Biochemist: The target is a DUF86 domain-containing protein from Bacillota: MVDKEVVQHKIGIIEDNLAKLETLAELTPENFLDKFYYIESAKHLLQVSIEAMLDIAHHIIARERFRTPKTYAEAFLILTEQEILPQKKGLAFLQMAKFRNRVVHLYHDVDDKEVYLILKMNLDDFREFVRAVVKTFL

The starting minibinder is: QTIAEKFERLVRRLKKLVEKLAEKNGGPAAAEELDMMVEALAQKVEKVSSEDATEEDEEDAIEYAQYIIQFLEDELDR

The two are predicted to dock like this:
Amino acid sequence: MVDKEVVQHKIGIIEDNLAKLETLAELTPENFLDKFYYIESAKHLLQVSIEAMLDIAHHIIARERFRTPKTYAEAFLILTEQEILPQKKGLAFLQMAKFRNRVVHLYHDVDDKEVYLILKMNLDDFREFVRAVVKTFL
Amino acid sequence: QTIAEKFERLVRRLKKLVEKLAEKNGGPAAAEELDMMVEALAQKVEKVSSEDATEEDEEDAIEYAQYIIQFLEDELDR
Repeated sequence: MVDKEVVQHKIGIIEDNLAKLETLAELTPENFLDKFYYIESAKHLLQVSIEAMLDIAHHIIARERFRTPKTYAEAFLILTEQEILPQKKGLAFLQMAKFRNRVVHLYHDVDDKEVYLILKMNLDDFREFVRAVVKTFL
Repeated sequence: QTIAEKFERLVRRLKKLVEKLAEKNGGPAAAEELDMMVEALAQKVEKVSSEDATEEDEEDAIEYAQYIIQFLEDELDR
């Protein structure tokens, strides 16, 4: 009994932010790391997009009555256990959830190189999450 | 197995995967990104060696080493 309108709304947020993140990913590491507004924009867009994915995951977990997550971030692990997300991507989603926790709880000691690395290596993981959710629940 | 022994095996596995990738393609397609990941792992290892180190710091370093290994395995399958 997943609420498709809630899920579709959050997918829209992810997709809109992904277009902006792709623009930032076109920058060289030197140009990206030289400007605080590139770094802070990427941090914000990544945070909001990861939170939208986690919110979708928590919604699914509650409506499907899967085991209760012990932490906000554990929702990704539960979706991999349920084979909704691919097992081989579990470590990537774990690293994204850890990144979001640092940005939120932070002290702004988030490594700016890690922000750039996520832009270059992990944007397709957002698309894969969306595809998996659409395939299974929409 | 101790945490140190587990970590040593992960580092040996990582080095072998880098060697195999160098033989196959002259290195990974994302060589700059690999360098950044290795530097990030080195920072996590330094934190594990500190007096303030926690069990969570040790798990974080192990999980990141495993993440790099998965990246390298995916590169080898290309």

Structural biologist: Every structure and every change in binding here is a prediction, not a measurement.

Biochemist: The first step swaps the binder's Lys44→Arg. What happens?

Structural biologist: Predicted affinity increases sharply. Lys44, on helix 2, sits near a like charge, the target's Arg102. Arginine keeps that neighbour but adds a salt bridge to the target's Glu114, probably helped by its longer reach and broad charged tip. This becomes the current lead.

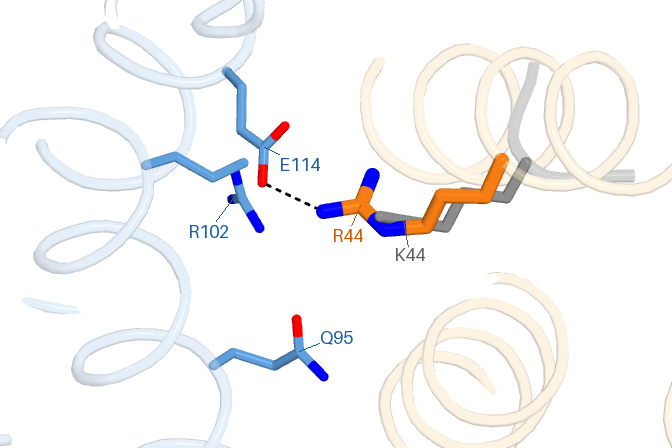
Lys44→Arg near the target's Gln95, Arg102 and Glu114, with the old side chain gray, the new one orange and target residues blue. Throughout, dashed lines are the polar contacts of just the one model drawn; some don't hold up in repeat predictions, and the text doesn't count them.

Biochemist: What about Tyr67→Phe, on helix 3?

Structural biologist: It is predicted to bind worse, so tyrosine stays. Both rings rest against the target's Leu91, Ala92 and Gln95, but phenylalanine lacks the hydroxyl and loses a hydrogen bond to Asn122. That may be the cost in this setting.

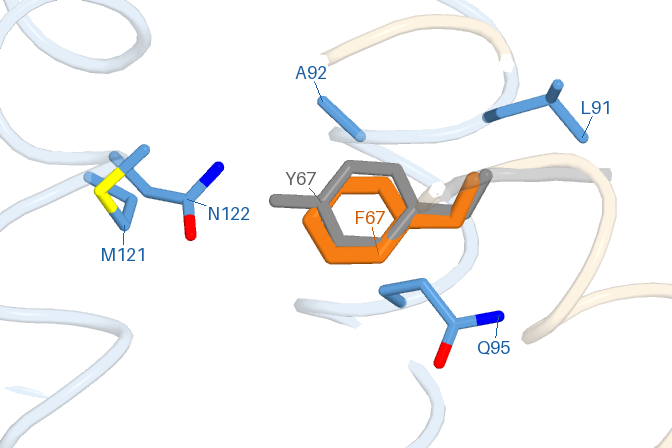
Tyr67→Phe beside the target's Leu91, Ala92, Gln95 and Asn122.

Biochemist: And Leu41→Val/Glu63→Asp?

Structural biologist: Predicted affinity increases, making this the current lead. Neither residue at 41 holds a lasting target contact, and Asp63, like glutamate, lies against the target's Leu94 and pairs with Lys98. Elsewhere, the binder's Tyr67 and Ile68 gain contact with the target's Met121, and its Met36 with Pro29, while its Glu33 and Gln66 lose some packing. The shorter side chains may let the helices settle differently, but neither swap can be credited alone.

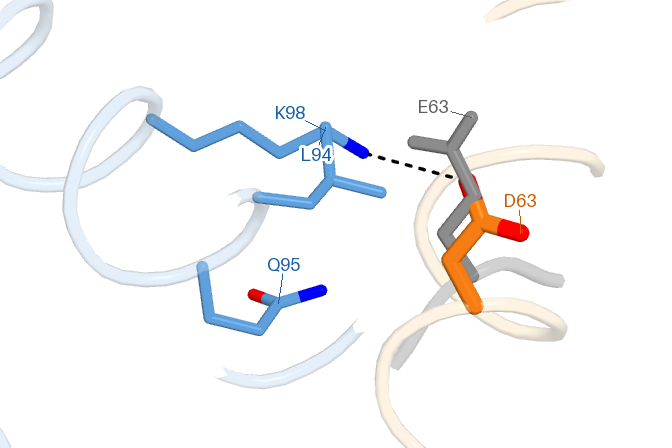
Glu63→Asp with the target's Leu94, Gln95 and Lys98.

Biochemist: How does Gln43→Lys/Arg44→Lys compare?

Structural biologist: Predicted affinity is about the same, and the current lead stands. Lys44 gives up the bridge to the target's Glu114, while position 43 goes from grazing the target's Asp111 to forming a salt bridge with it. One ion pair plausibly offsets the other.

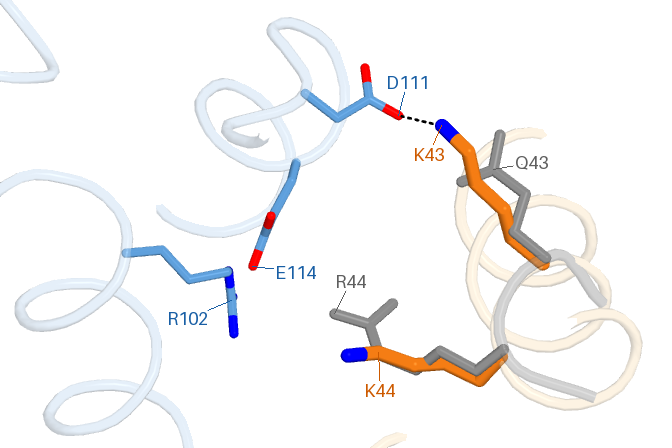
Gln43→Lys/Arg44→Lys with the target's Arg102, Asp111 and Glu114.

Biochemist: Next is Arg44→Trp/Asp63→Gln/Gln70→Thr.

Structural biologist: That is predicted to bind far worse and is dropped. No reliable bound arrangement emerges, so the new contacts are unknown. The swaps remove the charges that pair with the target's Glu114 and Lys98, plus the glutamine that hydrogen-bonds to its Lys88 backbone. Any of these could contribute.

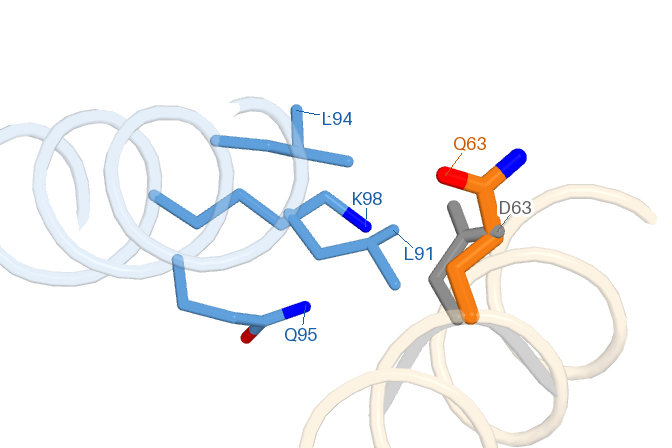
Asp63→Gln laid onto the earlier pose, near the target's Leu94 and Lys98.

Biochemist: What does Glu33→Tyr/Met36→Tyr/Arg44→Asp do?

Structural biologist: Predicted affinity decreases steeply, with the binder's placement again uncertain. In the current lead, which stays, Glu33 pairs with the target's Lys120, and Met36 nestles among its Pro29, Lys113, Tyr116 and Leu117. Two rings may crowd that area, and an acid at 44 could repel the target's Glu114.

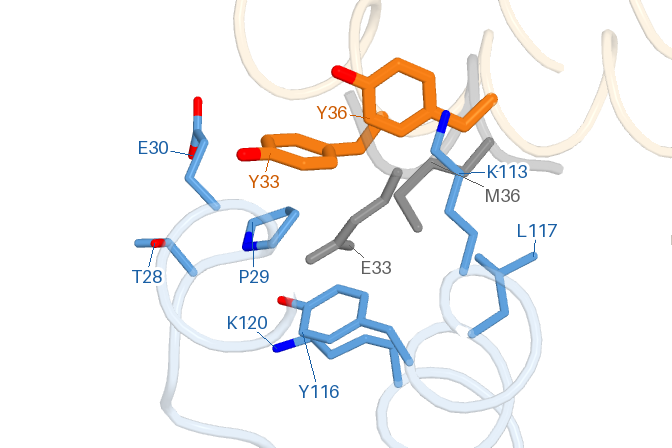
Glu33→Tyr/Met36→Tyr laid onto the earlier pose, near the target's Pro29, Tyr116, Leu117 and Lys120.

Biochemist: How about Tyr67→Asp/Phe71→Tyr?

Structural biologist: The pair is predicted to bind worse and is set aside. Asp67 hydrogen-bonds to the backbone of the target's Ala92 but loses Met121 and Asn122. Tyr71 keeps its contact with Met121 and adds a hydrogen bond to the target's Lys120 backbone, while the binder's Gln70 loses its bond to Lys88. The new bonds seem not to make up for replacing a ring with a charge on a partly greasy surface.

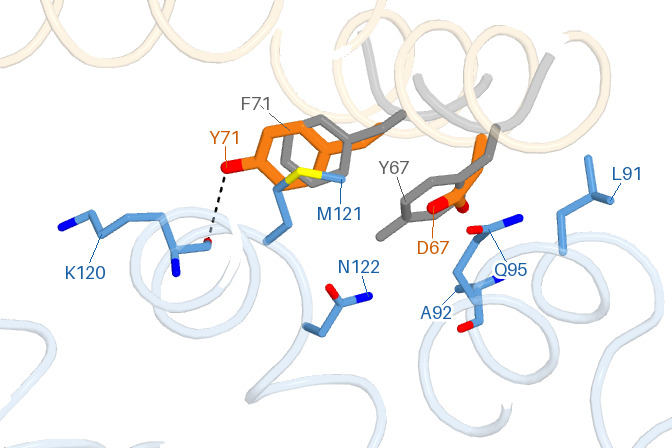
Tyr67→Asp/Phe71→Tyr with the target's Ala92, Lys120, Met121 and Asn122.

Biochemist: And Glu32→Ala/Arg44→Ile?

Structural biologist: There is a large decrease in predicted affinity, with no dependable pose, so neither is kept. Glu32 touches the target's Pro29 and sits near its like-charged Glu30, so losing that acid seems tolerable. I suspect Ile44, which cannot form a salt bridge with the target's Glu114, though the swaps aren't separated.

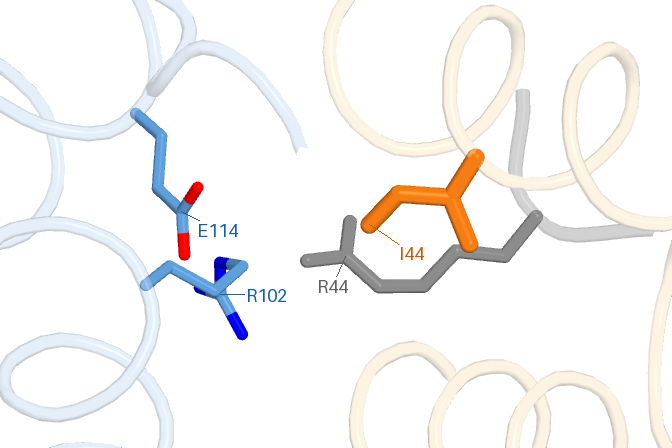
Arg44→Ile with the target's Arg102 and Glu114.

Biochemist: What comes of Met36→His/Gln43→Leu?

Structural biologist: It is predicted to bind much worse and is discarded. His36 retains only the target's Leu117, losing Pro29, Lys113 and Tyr116, while position 43 remains marginal. A rigid, polar ring probably follows this surface less well than flexible methionine.

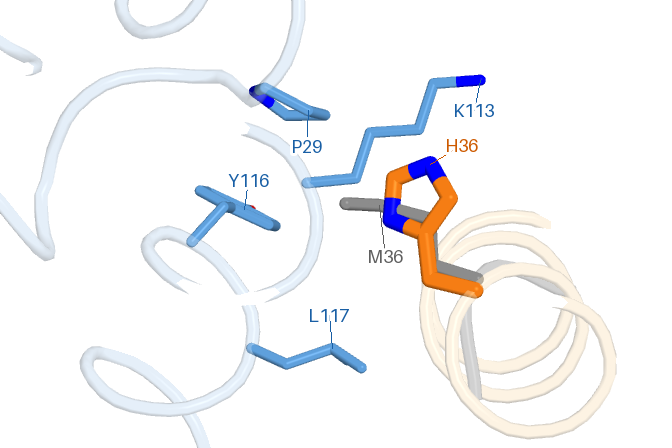
Met36→His with the target's Pro29, Lys113, Tyr116 and Leu117.

Biochemist: Now Tyr67→Phe/Ile68→Asn?

Structural biologist: Predicted affinity hardly moves, and the current lead is unchanged. Phe67 touches the target's Asn122 instead of hydrogen-bonding to it, both positions lose the target's Met121, and the binder's Tyr64 leaves Gln95. The contacts don't explain why these losses cost so little.

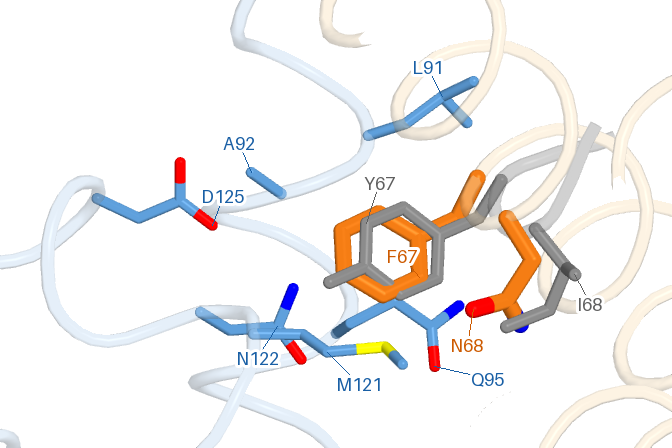
Tyr67→Phe/Ile68→Asn with the target's Leu91, Gln95, Met121 and Asn122.

Biochemist: And Ile68→Gln by itself?

Structural biologist: That is predicted to bind far worse, so isoleucine stays. Ile68 rests on the target's Met121, whereas glutamine only brushes Asn122. The binder's Tyr67 also leaves Met121, gaining packing on the target's Asn122 and a hydrogen bond to Asp125. Lost hydrophobic contact is tempting to blame, but the previous step loses it too without harm, so it is at most a partial explanation.

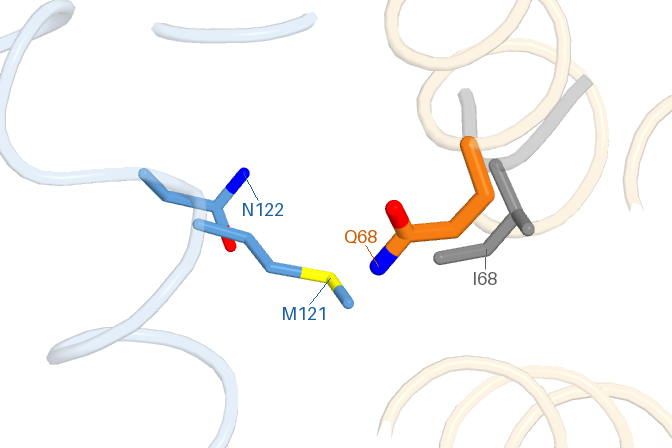
Ile68→Gln with the target's Met121 and Asn122.

Biochemist: What about Glu32→Lys/Glu33→Asp/Met36→Leu?

Structural biologist: The variant is predicted to bind about as well as the current lead and doesn't replace it. Lys32 turns a like-charge encounter with the target's Glu30 into a salt bridge. Asp33 loses the bridge to the target's Lys120 but hydrogen-bonds to Tyr116, and Leu36 keeps methionine's partners except Pro29. Gains and losses appear to balance.

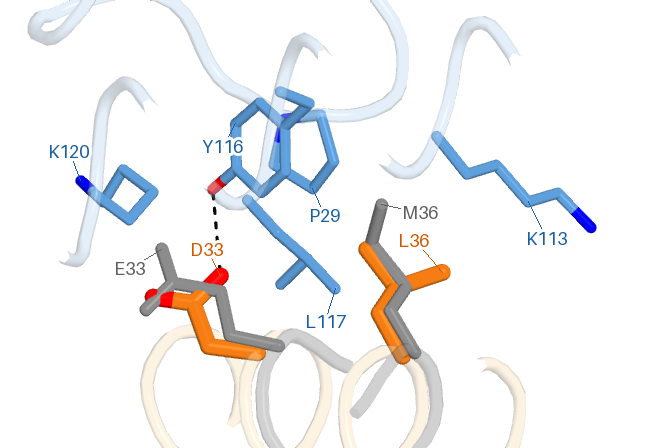
Glu33→Asp/Met36→Leu with the target's Pro29, Tyr116, Leu117 and Lys120.

Biochemist: How does Arg44→Ala/Asp60→Asn/Phe71→Leu fare?

Structural biologist: Predicted affinity decreases greatly, and these are dropped. The salt bridges to the target's Glu114 and Lys98 disappear, and the binder adopts a different pose, with Leu71 on the target's Phe36 and Glu40 instead of Met121. Removing two charged anchors while shrinking a hydrophobic one may leave too little to hold the original position.

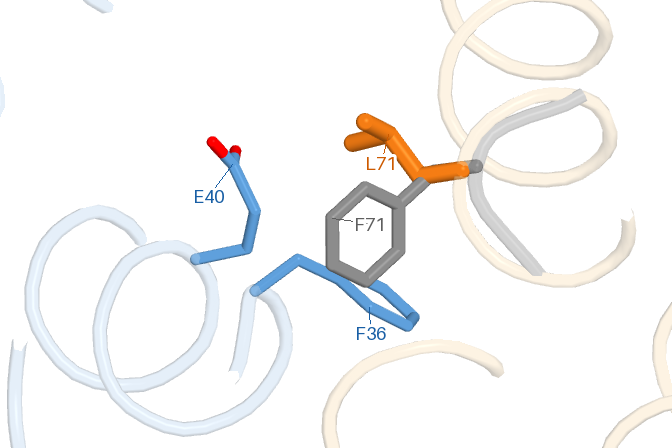
Phe71→Leu near the target's Phe36 and Glu40, with the old binder laid onto the new pose.

Biochemist: And Glu32→Asp/Met37→Gln/Ala40→Phe?

Structural biologist: Predicted affinity stays roughly level, so the current lead holds. Asp32 only skims the target's Pro29, and Gln37 keeps methionine's contacts with Leu117 and Met121. Where Ala40 touches only the target's Glu114, phenylalanine also reaches Asp111, Lys113 and Leu117. There seems to be room for a ring, though mostly charged neighbours may offer it little.

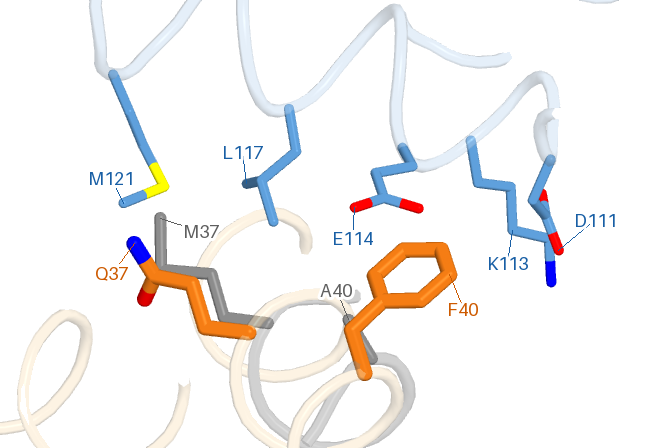
Met37→Gln/Ala40→Phe with the target's Asp111, Glu114, Leu117 and Met121.

Biochemist: What happens with Ser49→Gln/Tyr64→Phe/Tyr67→Phe?

Structural biologist: This is predicted to bind better and becomes the current lead. Position 49, on helix 2, has no stable target contact before or after. Phe64 stays on the target's Gln95, and Phe67 keeps Leu91, Ala92, Gln95 and Met121 while losing the Asn122 hydrogen bond. Shedding hydroxyls may make the rings easier to bury, but Tyr67→Phe alone decreases predicted affinity in an earlier design. Its effect seems to depend on context, and the gain belongs to the trio.

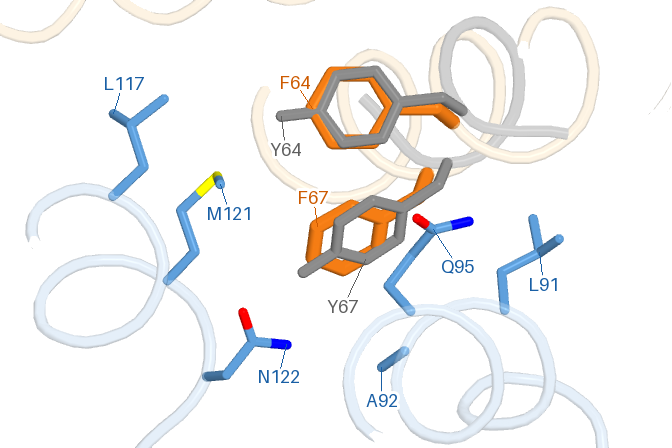
Tyr64→Phe/Tyr67→Phe with the target's Leu91, Gln95, Met121 and Asn122.

Biochemist: How about Ala40→Leu/Gln43→Lys?

Structural biologist: There is no real change in predicted affinity, so neither is carried forward. Leu40 makes fuller contact than alanine, against the target's Asp111 and Glu114, and Lys43 again bridges to Asp111. Leucine may shield those acids from water and offset the bridge, but the contacts alone don't settle it.

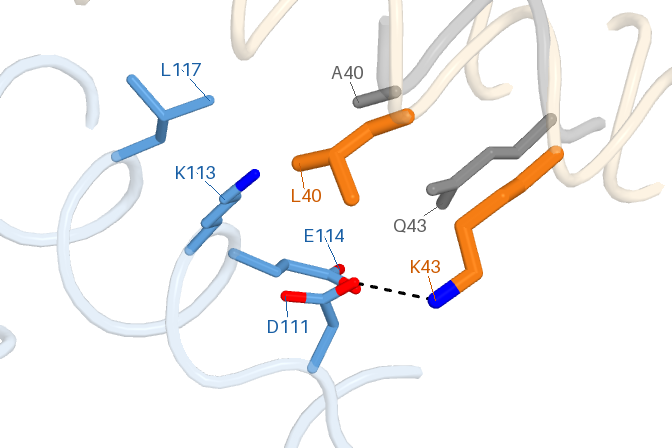
Ala40→Leu/Gln43→Lys with the target's Asp111, Lys113 and Glu114.

Biochemist: And Phe64→Ser?

Structural biologist: It is predicted to bind far worse, so phenylalanine stays. Serine replaces packing on the target's Gln95 with a hydrogen bond, and the binder's Asp63 loses contact with Leu94. Since both tyrosine and phenylalanine serve here, a ring's bulk probably matters more than one small polar link.

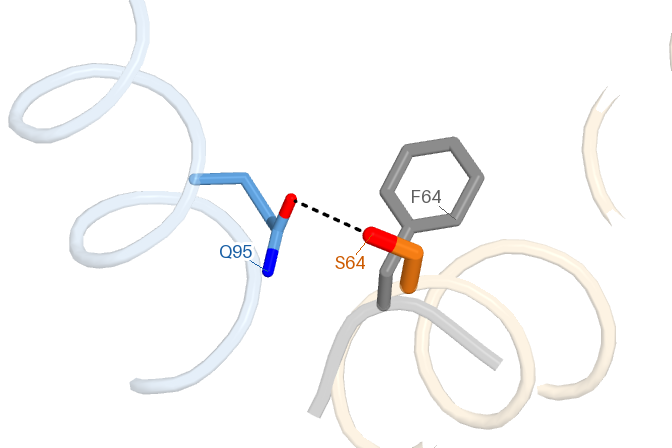
Phe64→Ser with the target's Gln95.

Biochemist: Which design is best overall?

Structural biologist: The one carrying Leu41→Val/Lys44→Arg/Ser49→Gln/Glu63→Asp/Tyr64→Phe/Tyr67→Phe. It is predicted to bind far better than the start, with a confidently modelled interface.

Its sequence is: QTIAEKFERLVRRLKKLVEKLAEKNGGPAAAEELDMMVEAVAQRVEKVQSEDATEEDEEDAIDFAQFIIQFLEDELDR

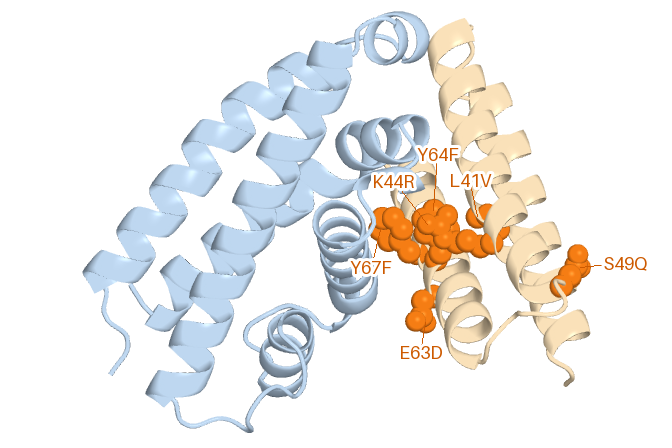
The final complex, with the target pale blue, the binder pale orange and side chains that differ from the start as orange spheres.

Biochemist: So what does this target want from a binder?

Structural biologist: The predictions favor two helices that combine hydrophobic packing with well-placed charges. On helix 2, they favor arginine at 44 for the target's Glu114, the clearest single gain, and methionine or perhaps leucine at 36 against the target's Tyr116 and Leu117. Met37 adds packing, and acids at 33 and 39 pair with the target's Lys120 and Lys113.

On helix 3, they favor acids at 60 and 63 for the target's Lys98, and rings at 64 and 67 over its Gln95 and Leu91. Ile68 and Phe71 cover the target's Met121, and Gln70 bonds to its Lys88 backbone.

They argue against serine at 64 and glutamine at 68. Less certainly, because these come with other swaps, they disfavor rings at 36, aspartate at 67, and neutral or acidic residues at 44. Extra bulk at 40 or extra salt bridges from 32 and 43 bring no net predicted gain in the combinations seen.